Editing a nanobody against a Myceligenerans acyl carrier protein

The starting design was a 121-residue nanobody set against an acyl carrier protein from Myceligenerans, with all three CDR loops and part of its framework meeting the target. All structures and outcomes here were computed, and none was checked by experiment.

Target sequence: MSSLDDTTERYIKNLICDILDVNPSDVSETSPLARHGADSLATIEIITRLEQTLGITIERQDVPRMADLAGVYDVVAEAGRRKD

Starting nanobody: QVQLQESGGGLEQPGGSLRLSCATSGVGSRINNVGWYRQAPGKQRELVATFSSDGTTNYADFVEGRFTISRDNAKNTVYLQMNGLRPEDTAVYYCHAFAYNRVTRRNSLYWGQGTQVTVSS

Co-folded model of the target and the binder:
């Protein structure tokens, strides 16, 4: 059960797909983002854009969990709660 | 849930100024980030500026120091001071928030209805 609403997940998916220059319809929640071109630089850009637009801090130890959209959603949801 | 109400848009001449306001309200929610996006006709919505709950601000490169985002905590209102307006700043400006609801334990994005800014030569 996700702690992000559908609108937030859609926003994140579109942001990531825009950075990777891929069609959102080609990316499932569990497909590895590396298969869609997510190298080290793209990953840094994704993290930077998420932090800027959502006002969260993504901890370095959580970055390995962001290998697919499902992991990204979990990390973002945890970061959003943690700002308390 | 969070509600956002924008105001302050209007018609200005190049070089002019406007101040946009975004009143925020939300029972049981903590607002992590409030910001401004804009959308010109036929273009994608783009980030203008953000103000995080910890006081951190970010600006898009096209702002070039002309806009300032600020917050009045007593009024629960975030402002965008827009100086040195240019015709390319013409757009609908949307207030945007990312918030955590402590009751439902869910994070959500919220959008205002938008306020029109028009800069004519």
């Amino acid at each position: 059960m996700s702690s992000l609403d559908d609108t937030t997940e859609r926003y994140i998916k579109n942001l990531i797909c825009d950075i990777l220059d891929v069609n959102p319809s080609d990316v499932s929640e569990t497909s590895p983002l590396a298969r869609h071109g997510a190298d080290s630089l793209a990953t840094i850009e994704i993290i930077t854009r998420l932090e800027q637009t959502l006002g969260i801090t993504i901890e370095r130890q959580d970055v390995p969990r962001m290998a697919d959209l499902a992991g990204v959603y979990d990390v973002v949801a945890e970061a959003g709660r943690r700002k308390d | 849930q969070v509600q956002l109400q924008e105001s302050g848009g209007g018609l200005e001449q190049p070089g002019g100024s406007l101040r946009l306001s975004c009143a925020t309200s939300g029972v049981g929610s903590r607002i992590n980030n409030v910001g401004w996006y804009r959308q010109a006709p036929g273009k994608q919505r783009e980030l203008v500026a953000t103000f995080s709950s910890d006081g951190t601000t970010n600006y898009a490169d096209f702002v070039e120091g002309r806009f300032t985002i600020s917050r009045d905590n007593a009024k629960n209102t975030v402002y965008l001071q827009m100086n040195g307006l240019r015709p390319e700043d013409t757009a609908v400006y949307y207030c945007h928030a990312f918030a955590y609801n402590r009751v439902t334990r869910r994070n959500s994005l919220y959008w205002g209805q938008g306020t029109q800014v028009t800069v004519s030569s």

Residues are numbered sequentially along each chain, not by an antibody scheme. CDR3 ran alongside the target's N-terminal residues, making backbone hydrogen bonds with Ser3, Asp5 and Thr8. CDR1 reached the target's C-terminal stretch from Gly80 to Asp84, and both CDR1 and CDR2 met the helix end around target Gln52 and Thr53. Each round edited the parent sequence, meaning the best nanobody so far.

The first round combined N32D+F98G. Binder Asn32 had hydrogen-bonded to the backbone of target Gly80 and touched Lys83, while binder Phe98 lay against target Thr8, Leu54 and Ile56. The modelled interface deteriorated severely, and the nanobody could not be placed reliably. Glycine probably left a nonpolar patch uncovered, though the aspartate may also have contributed.

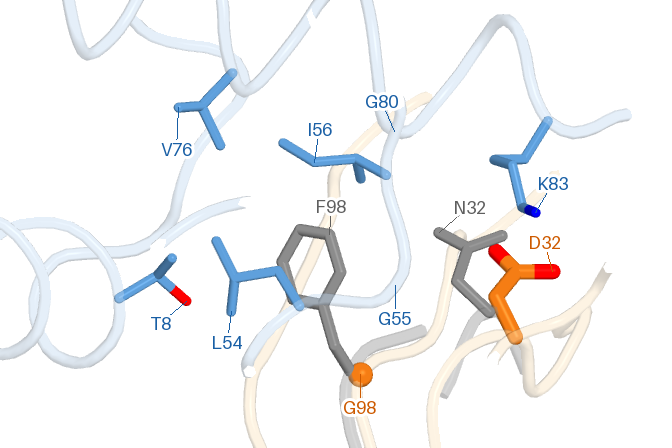
N32D+F98G overlaid on the parent's pose near target Leu54, Ile56, Gly80 and Lys83, with old side chains gray, new ones orange and target residues blue. These views use one predicted model apiece and draw its polar contacts as dashes; the text counts only contacts that most of the models share.

F98A+R102G shortened the same phenylalanine and removed an arginine that grazed target Asp84. The pair was predicted to be very harmful, with no dependable binding mode. A methyl group could hardly replace a ring, although the two edits were not separated.

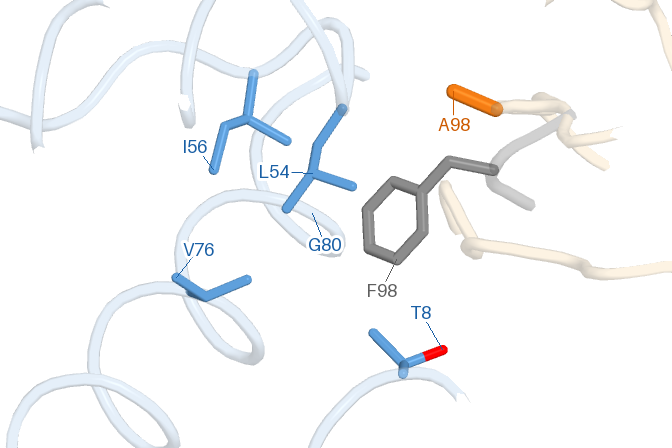
F98A beside target Thr8, Leu54 and Ile56.

S52Y+F98Y enlarged a serine at the edge of target Gly55 and added a hydroxyl to the ring facing target Leu54 and Ile56. Predicted binding diminished sharply, and the placement became uncertain. Either tyrosine might have crowded the interface.

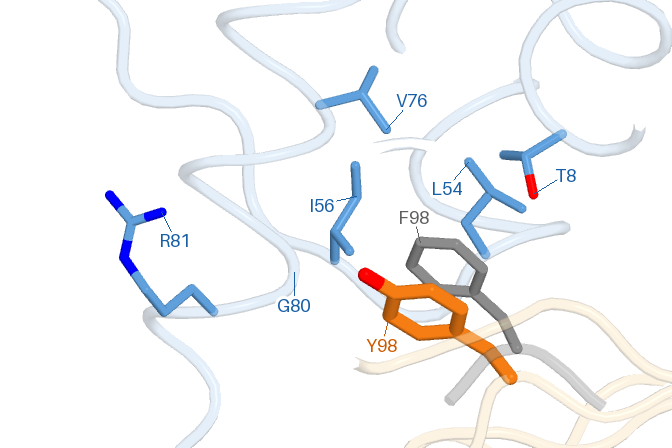
F98Y overlaid on the parent's pose near target Thr8, Leu54 and Ile56.

Round four tested N58F, at a CDR2 residue resting against target Gln52. The edit was predicted to be harmless but no better, and was not kept. Phe58 touched the same glutamine, and binder Tyr37 gained packing with target Tyr11. The position seemed tolerant of quite different side chains.

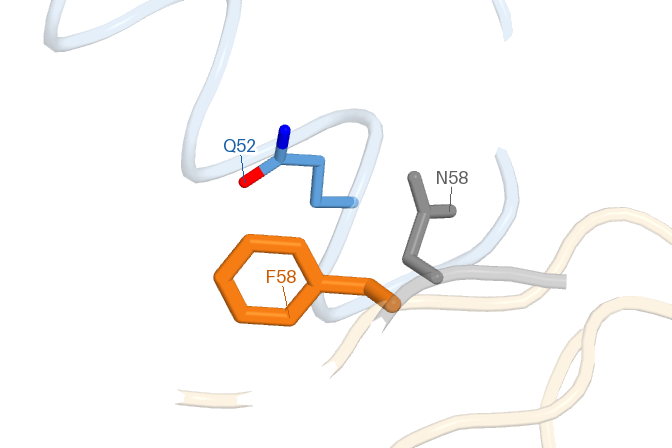
N58F next to target Gln52.

Next came Y100V+N107T. Binder Tyr100 had leaned on target Arg81. Binder Asn107 had paired its backbone with target Ser3 and Asp5, touched Leu4 and hydrogen-bonded to the backbone of Ala77. The edits were predicted to impair binding greatly, leaving no trustworthy pose. Both new side chains were short and branched close to the backbone, and perhaps fell short of their partners.

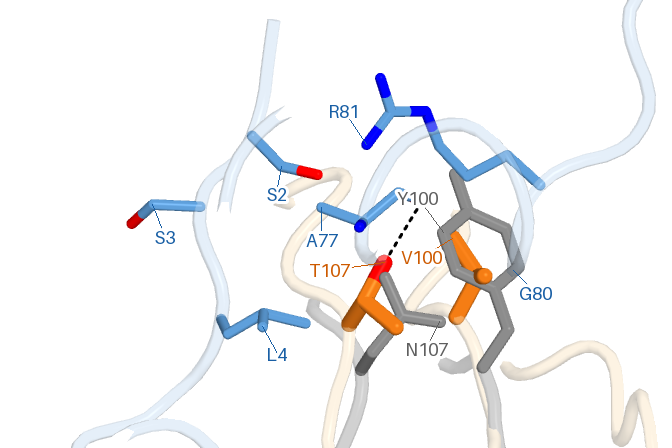
Y100V+N107T among target Leu4, Ala77, Gly80 and Arg81.

S53G+Y100T trimmed a serine that brushed target Lys83 and again replaced the tyrosine on target Arg81. Here the modelled interface deteriorated drastically and lost any well-defined arrangement. Threonine may have covered too little of the arginine, or glycine may have loosened CDR2.

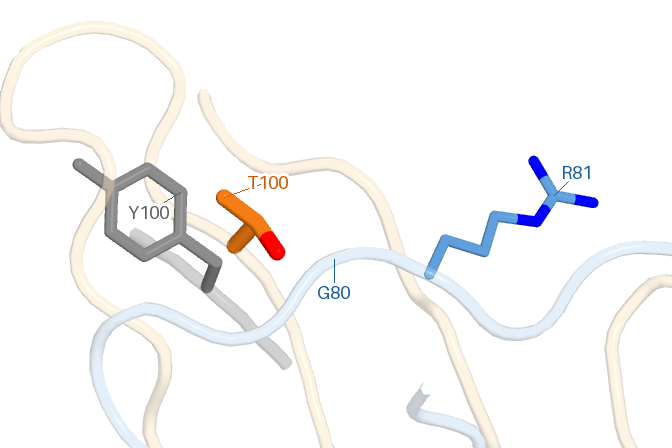
Y100T near target Gly80 and Arg81.

N107H changed only the asparagine lying between target Leu4 and Ala77. Predicted binding stayed about level, so the parent was retained. Histidine preserved the backbone pairing and Leu4 contact, reached target Gly80 and Arg81, and hydrogen-bonded to the backbone of Gly80 instead of Ala77. Binder Arg30 lost its bond to target Arg81, so gains and losses may have cancelled.

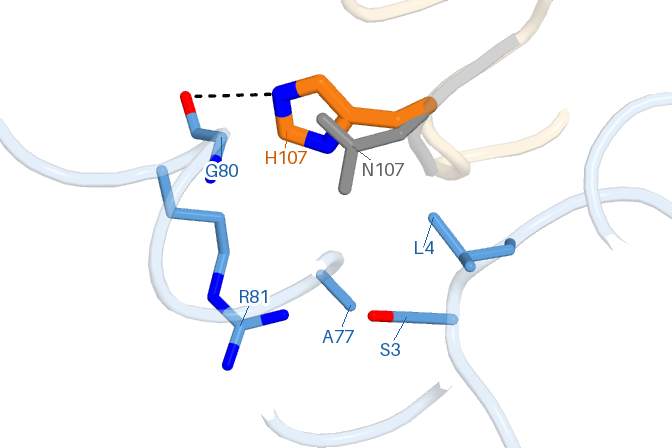
N107H among target Leu4, Ala77, Gly80 and Arg81.

In round eight, S108T+L109Y altered a serine hydrogen-bonded to target Asp5 and a leucine that met target Thr8 and Tyr11. The combination was predicted to be highly harmful, and no credible complex emerged. This closely fitted stretch of CDR3 may have had no room for one or both larger residues.

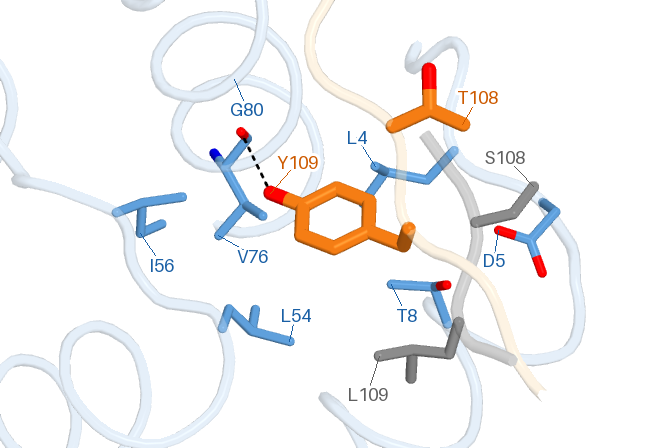
S108T+L109Y near target Leu4, Asp5 and Thr8.

F98Y was then tested alone, at the ring covering target Thr8, Leu54 and Ile56. This single edit was predicted to impair binding severely, with the pose unresolved. A hydroxyl was the only difference, suggesting that the site could neither fit nor satisfy a polar group at the ring's tip.

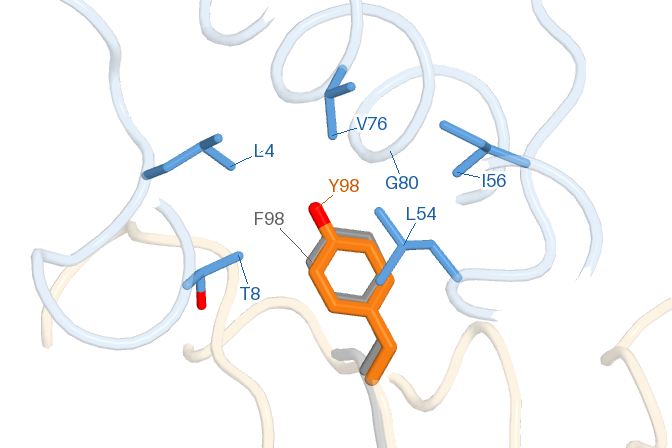
F98Y with target Thr8, Leu54, Ile56 and Val76.

F98L+R105K put an aliphatic residue on that patch and replaced an arginine lying near the like charge of target Arg81. The modelled interface deteriorated greatly, with no reliable docking. Since lysine preserved the charge, loss of the ring was the likelier cause, though it was not isolated.

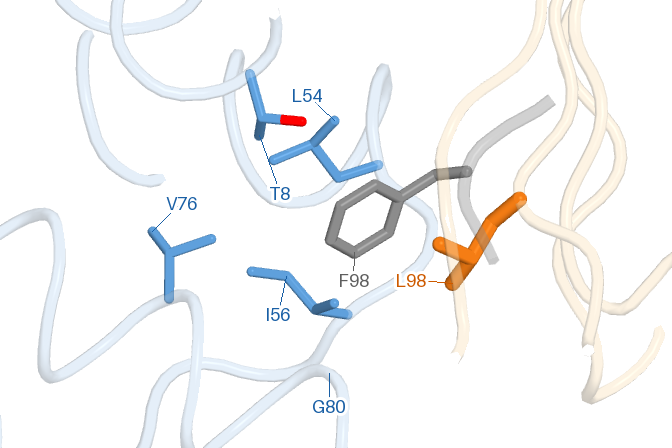
F98L overlaid on the parent's pose beside target Thr8, Leu54 and Ile56.

F98L+R106S paired the same leucine edit with removal of an arginine hydrogen-bonded to the backbone of target Leu4. Binding was again predicted to fall steeply, and the pose was indeterminate. The shared edit hinted that hydrophobicity without phenylalanine's size and flat shape was insufficient.

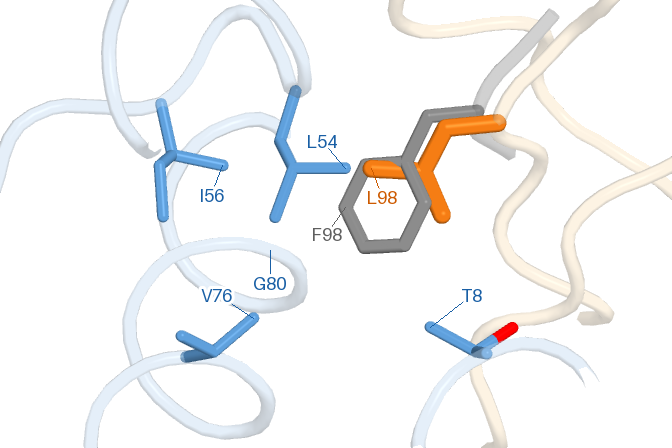
F98L near target Thr8, Leu54 and Ile56.

Round twelve, Y100L+N107L, returned to the tyrosine on target Arg81 and the asparagine beside target Leu4 and Ala77. The modelled interface improved, and this became the parent sequence. Leu100 held the Arg81 contact. Leu107 kept the backbone pairing and nestled against target Leu4, Ala77 and Gly80. Binder Arg105 gained a hydrogen bond from its backbone to target Arg81, while Phe98 lost touch with target Ile56. Leucine plausibly offered nonpolar reach that valine and threonine lacked, but the credit belonged to the pair.

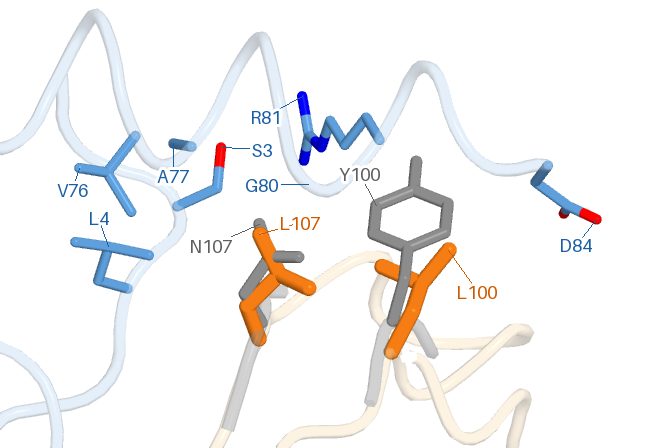
Y100L+N107L among target Leu4, Ala77, Gly80 and Arg81.

N33L+S53N followed. Binder Asn33 had hydrogen-bonded to the backbone of target Gln52 and Thr53 and touched Leu54 and Gly55, whereas binder Ser53 only skimmed target Lys83. These edits were predicted to boost binding, and both were carried forward. Leu33 gave up the hydrogen bonds and lay against target Thr53, Leu54 and Gly55, while Asn53 merely grazed target Asp84. A snug nonpolar fit at position 33 was the more plausible explanation.

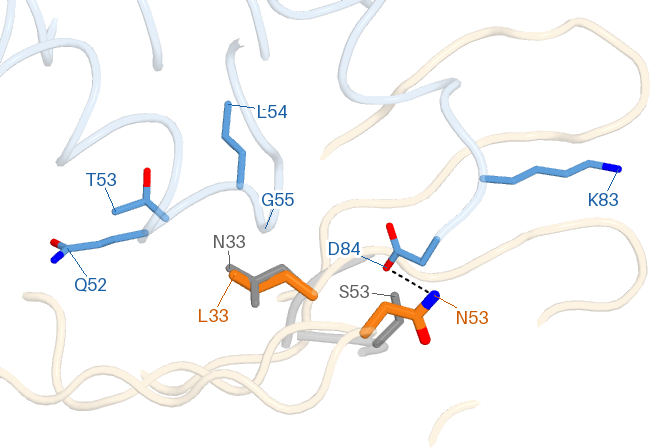
N33L+S53N near target Thr53, Leu54, Gly55 and Asp84.

A99V+N101D changed two CDR3 residues with no persistent target contact. The pair was predicted to be helpful and joined the parent sequence. Neither new residue made steady contact either, but binder Phe98 regained target Ile56, Arg105 bonded to the backbone of target Arg81, and Ser108 settled against target Asp5. Direct contacts did not explain the gain, which may have come from the loop's shape.

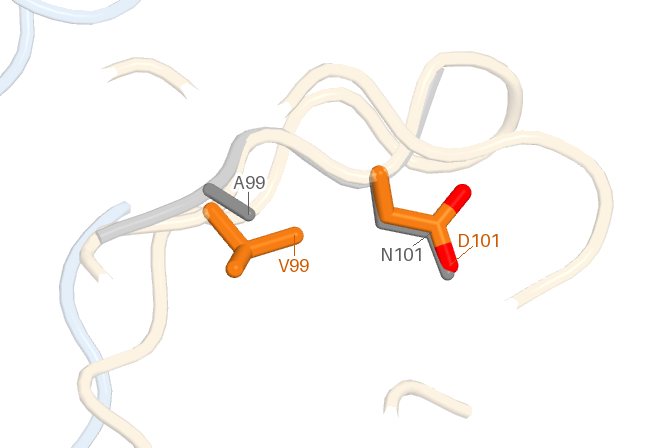
A99V+N101D, with no target residue close enough to be drawn.

L33F+L107W introduced aromatics for the leucine on target Thr53, Leu54 and Gly55 and the leucine on target Leu4, Ala77 and Gly80. Predicted binding diminished substantially. Trp107 kept the old contacts and added target Arg81 and a bond to the backbone of Ala77, but Phe33 made no lasting contact. Binder Asn32, Phe98 and Leu100 lost their respective links to target Gly80, Thr8 and Arg81. Despite some new contacts nearby, the added bulk appeared to unseat the nanobody.

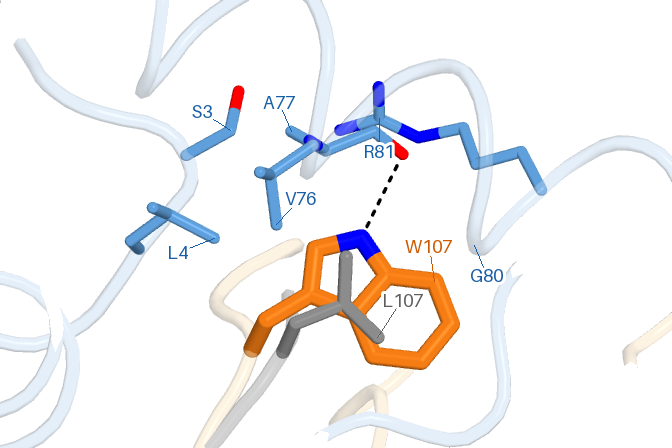
L107W among target Leu4, Ala77, Gly80 and Arg81.

R30P+F98L replaced an arginine that now bonded to the backbone of target Gly80 and Lys83 and touched Asp84, along with the ring on target Thr8, Leu54 and Ile56. The result was predicted to be very harmful, yielding no convincing pose. It matched the earlier Phe98 replacements, so proline's own effect remained unknown.

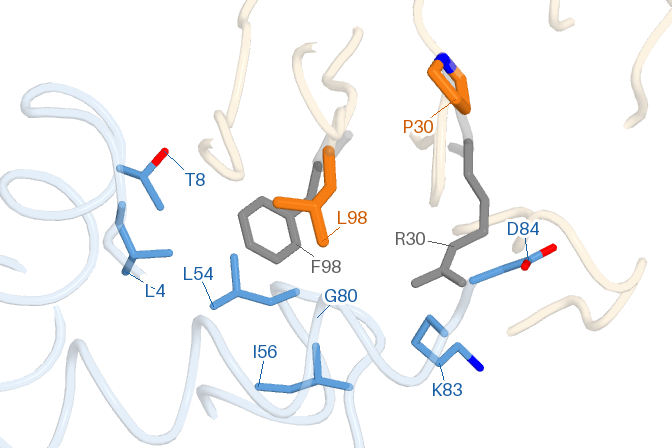
R30P+F98L near target Leu54, Ile56, Lys83 and Asp84.

R30G+L100T removed that arginine's side chain and exchanged the leucine on target Arg81. The modelled interface deteriorated sharply, and the nanobody's position was left in doubt. Both residues had gripped the target's C-terminal stretch, and either loss could have released it.

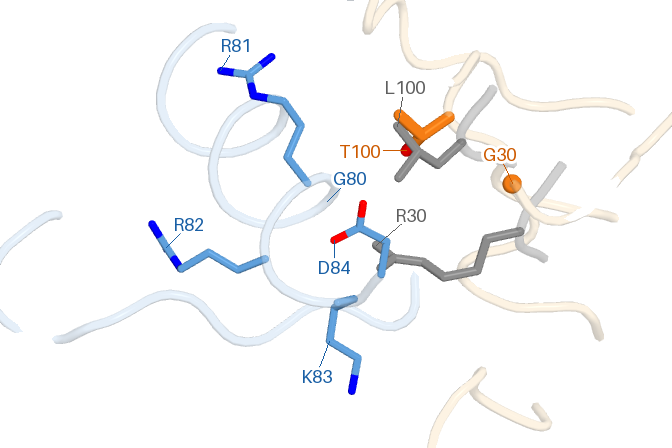
R30G+L100T beside target Gly80, Arg81, Lys83 and Asp84.

Round eighteen made the single edit N32L, at the asparagine bonded to the backbone of target Gly80. It was predicted to improve binding and was adopted. Leu32 lay against target Gly80 and Lys83. Binder Leu100 and Arg105 reached target Asp84, the latter through a salt bridge, although Arg30 and Arg105 each lost a hydrogen bond. Glycine's exposed helix surface and lysine's aliphatic stem probably suited a nonpolar neighbour.

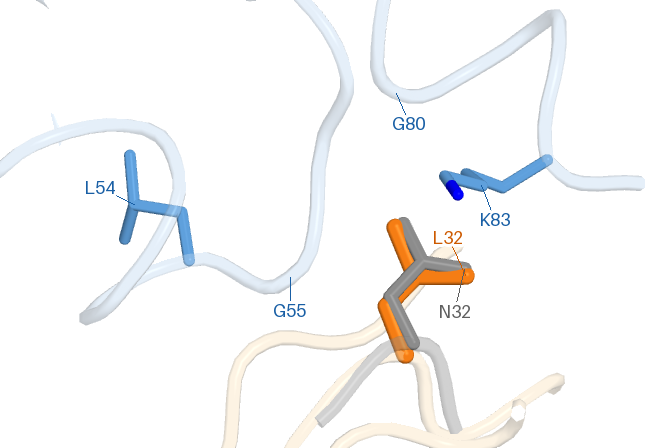
N32L beside target Gly80 and Lys83.

L33Q placed an amide where leucine had covered target Thr53, Leu54 and Gly55. The edit was predicted to impair binding greatly. Gln33 hydrogen-bonded to the backbone of target Gln52, Thr53 and Gly55, and binder Asp54 formed a salt bridge with target Lys83. However, binder Phe98 lost target Thr8, and Arg105 lost its packing with target Asp84. The new polar bonds apparently did not repay the cost of shedding water and disturbing the fit.

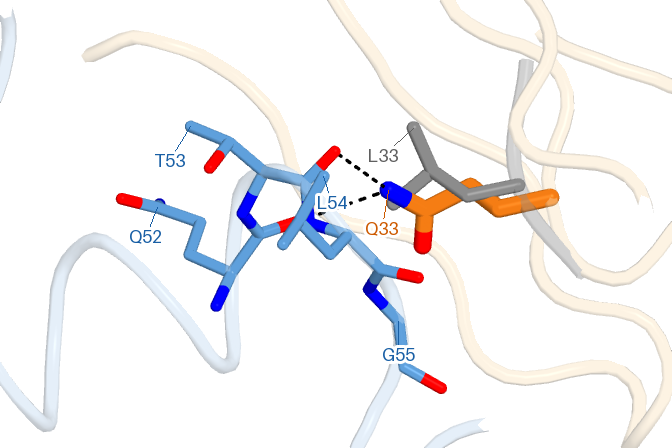
L33Q with target Gln52, Thr53, Leu54 and Gly55.

The best design was that of round eighteen, carrying N32L+N33L+S53N+A99V+Y100L+N101D+N107L. Its interface was modelled with confidence, and it was predicted to bind far better than the start.

Final nanobody: QVQLQESGGGLEQPGGSLRLSCATSGVGSRILLVGWYRQAPGKQRELVATFSNDGTTNYADFVEGRFTISRDNAKNTVYLQMNGLRPEDTAVYYCHAFVLDRVTRRLSLYWGQGTQVTVSS

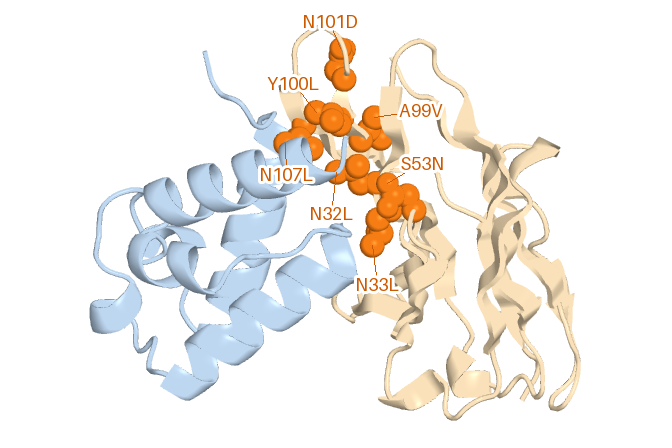
The final complex, with the target pale blue, the binder pale orange and side chains that differ from the start as orange spheres.

For this target, the predictions favored a nonpolar centre built on binder Phe98, against target Thr8, Leu54 and Ile56. Around it they favored leucines: position 32 on target Gly80 and Lys83, 33 on Thr53 to Gly55, 100 on Arg81 and Asp84, and 107 on Leu4, Ala77 and Gly80. Of these, only the gain at 32 and the advantage over glutamine at 33 were isolated. The best model also retained CDR3's backbone pairing with the target's N-terminus, binder Ser108 on target Asp5, Leu109 and Tyr37 on target Tyr11, and arginines at 30, 102 and 105 around target Asp84.

The predictions argued against replacing Phe98, even with tyrosine, and against trading Leu33 for extra hydrogen bonds. On the weaker evidence of paired edits, they also disfavored valine or threonine at 100, threonine at 107, aromatics at 33 and 107 together, enlarging 108 and 109, and removing Arg30. Overall, they favored well-fitted hydrophobic side chains over added bulk or additional polar contacts.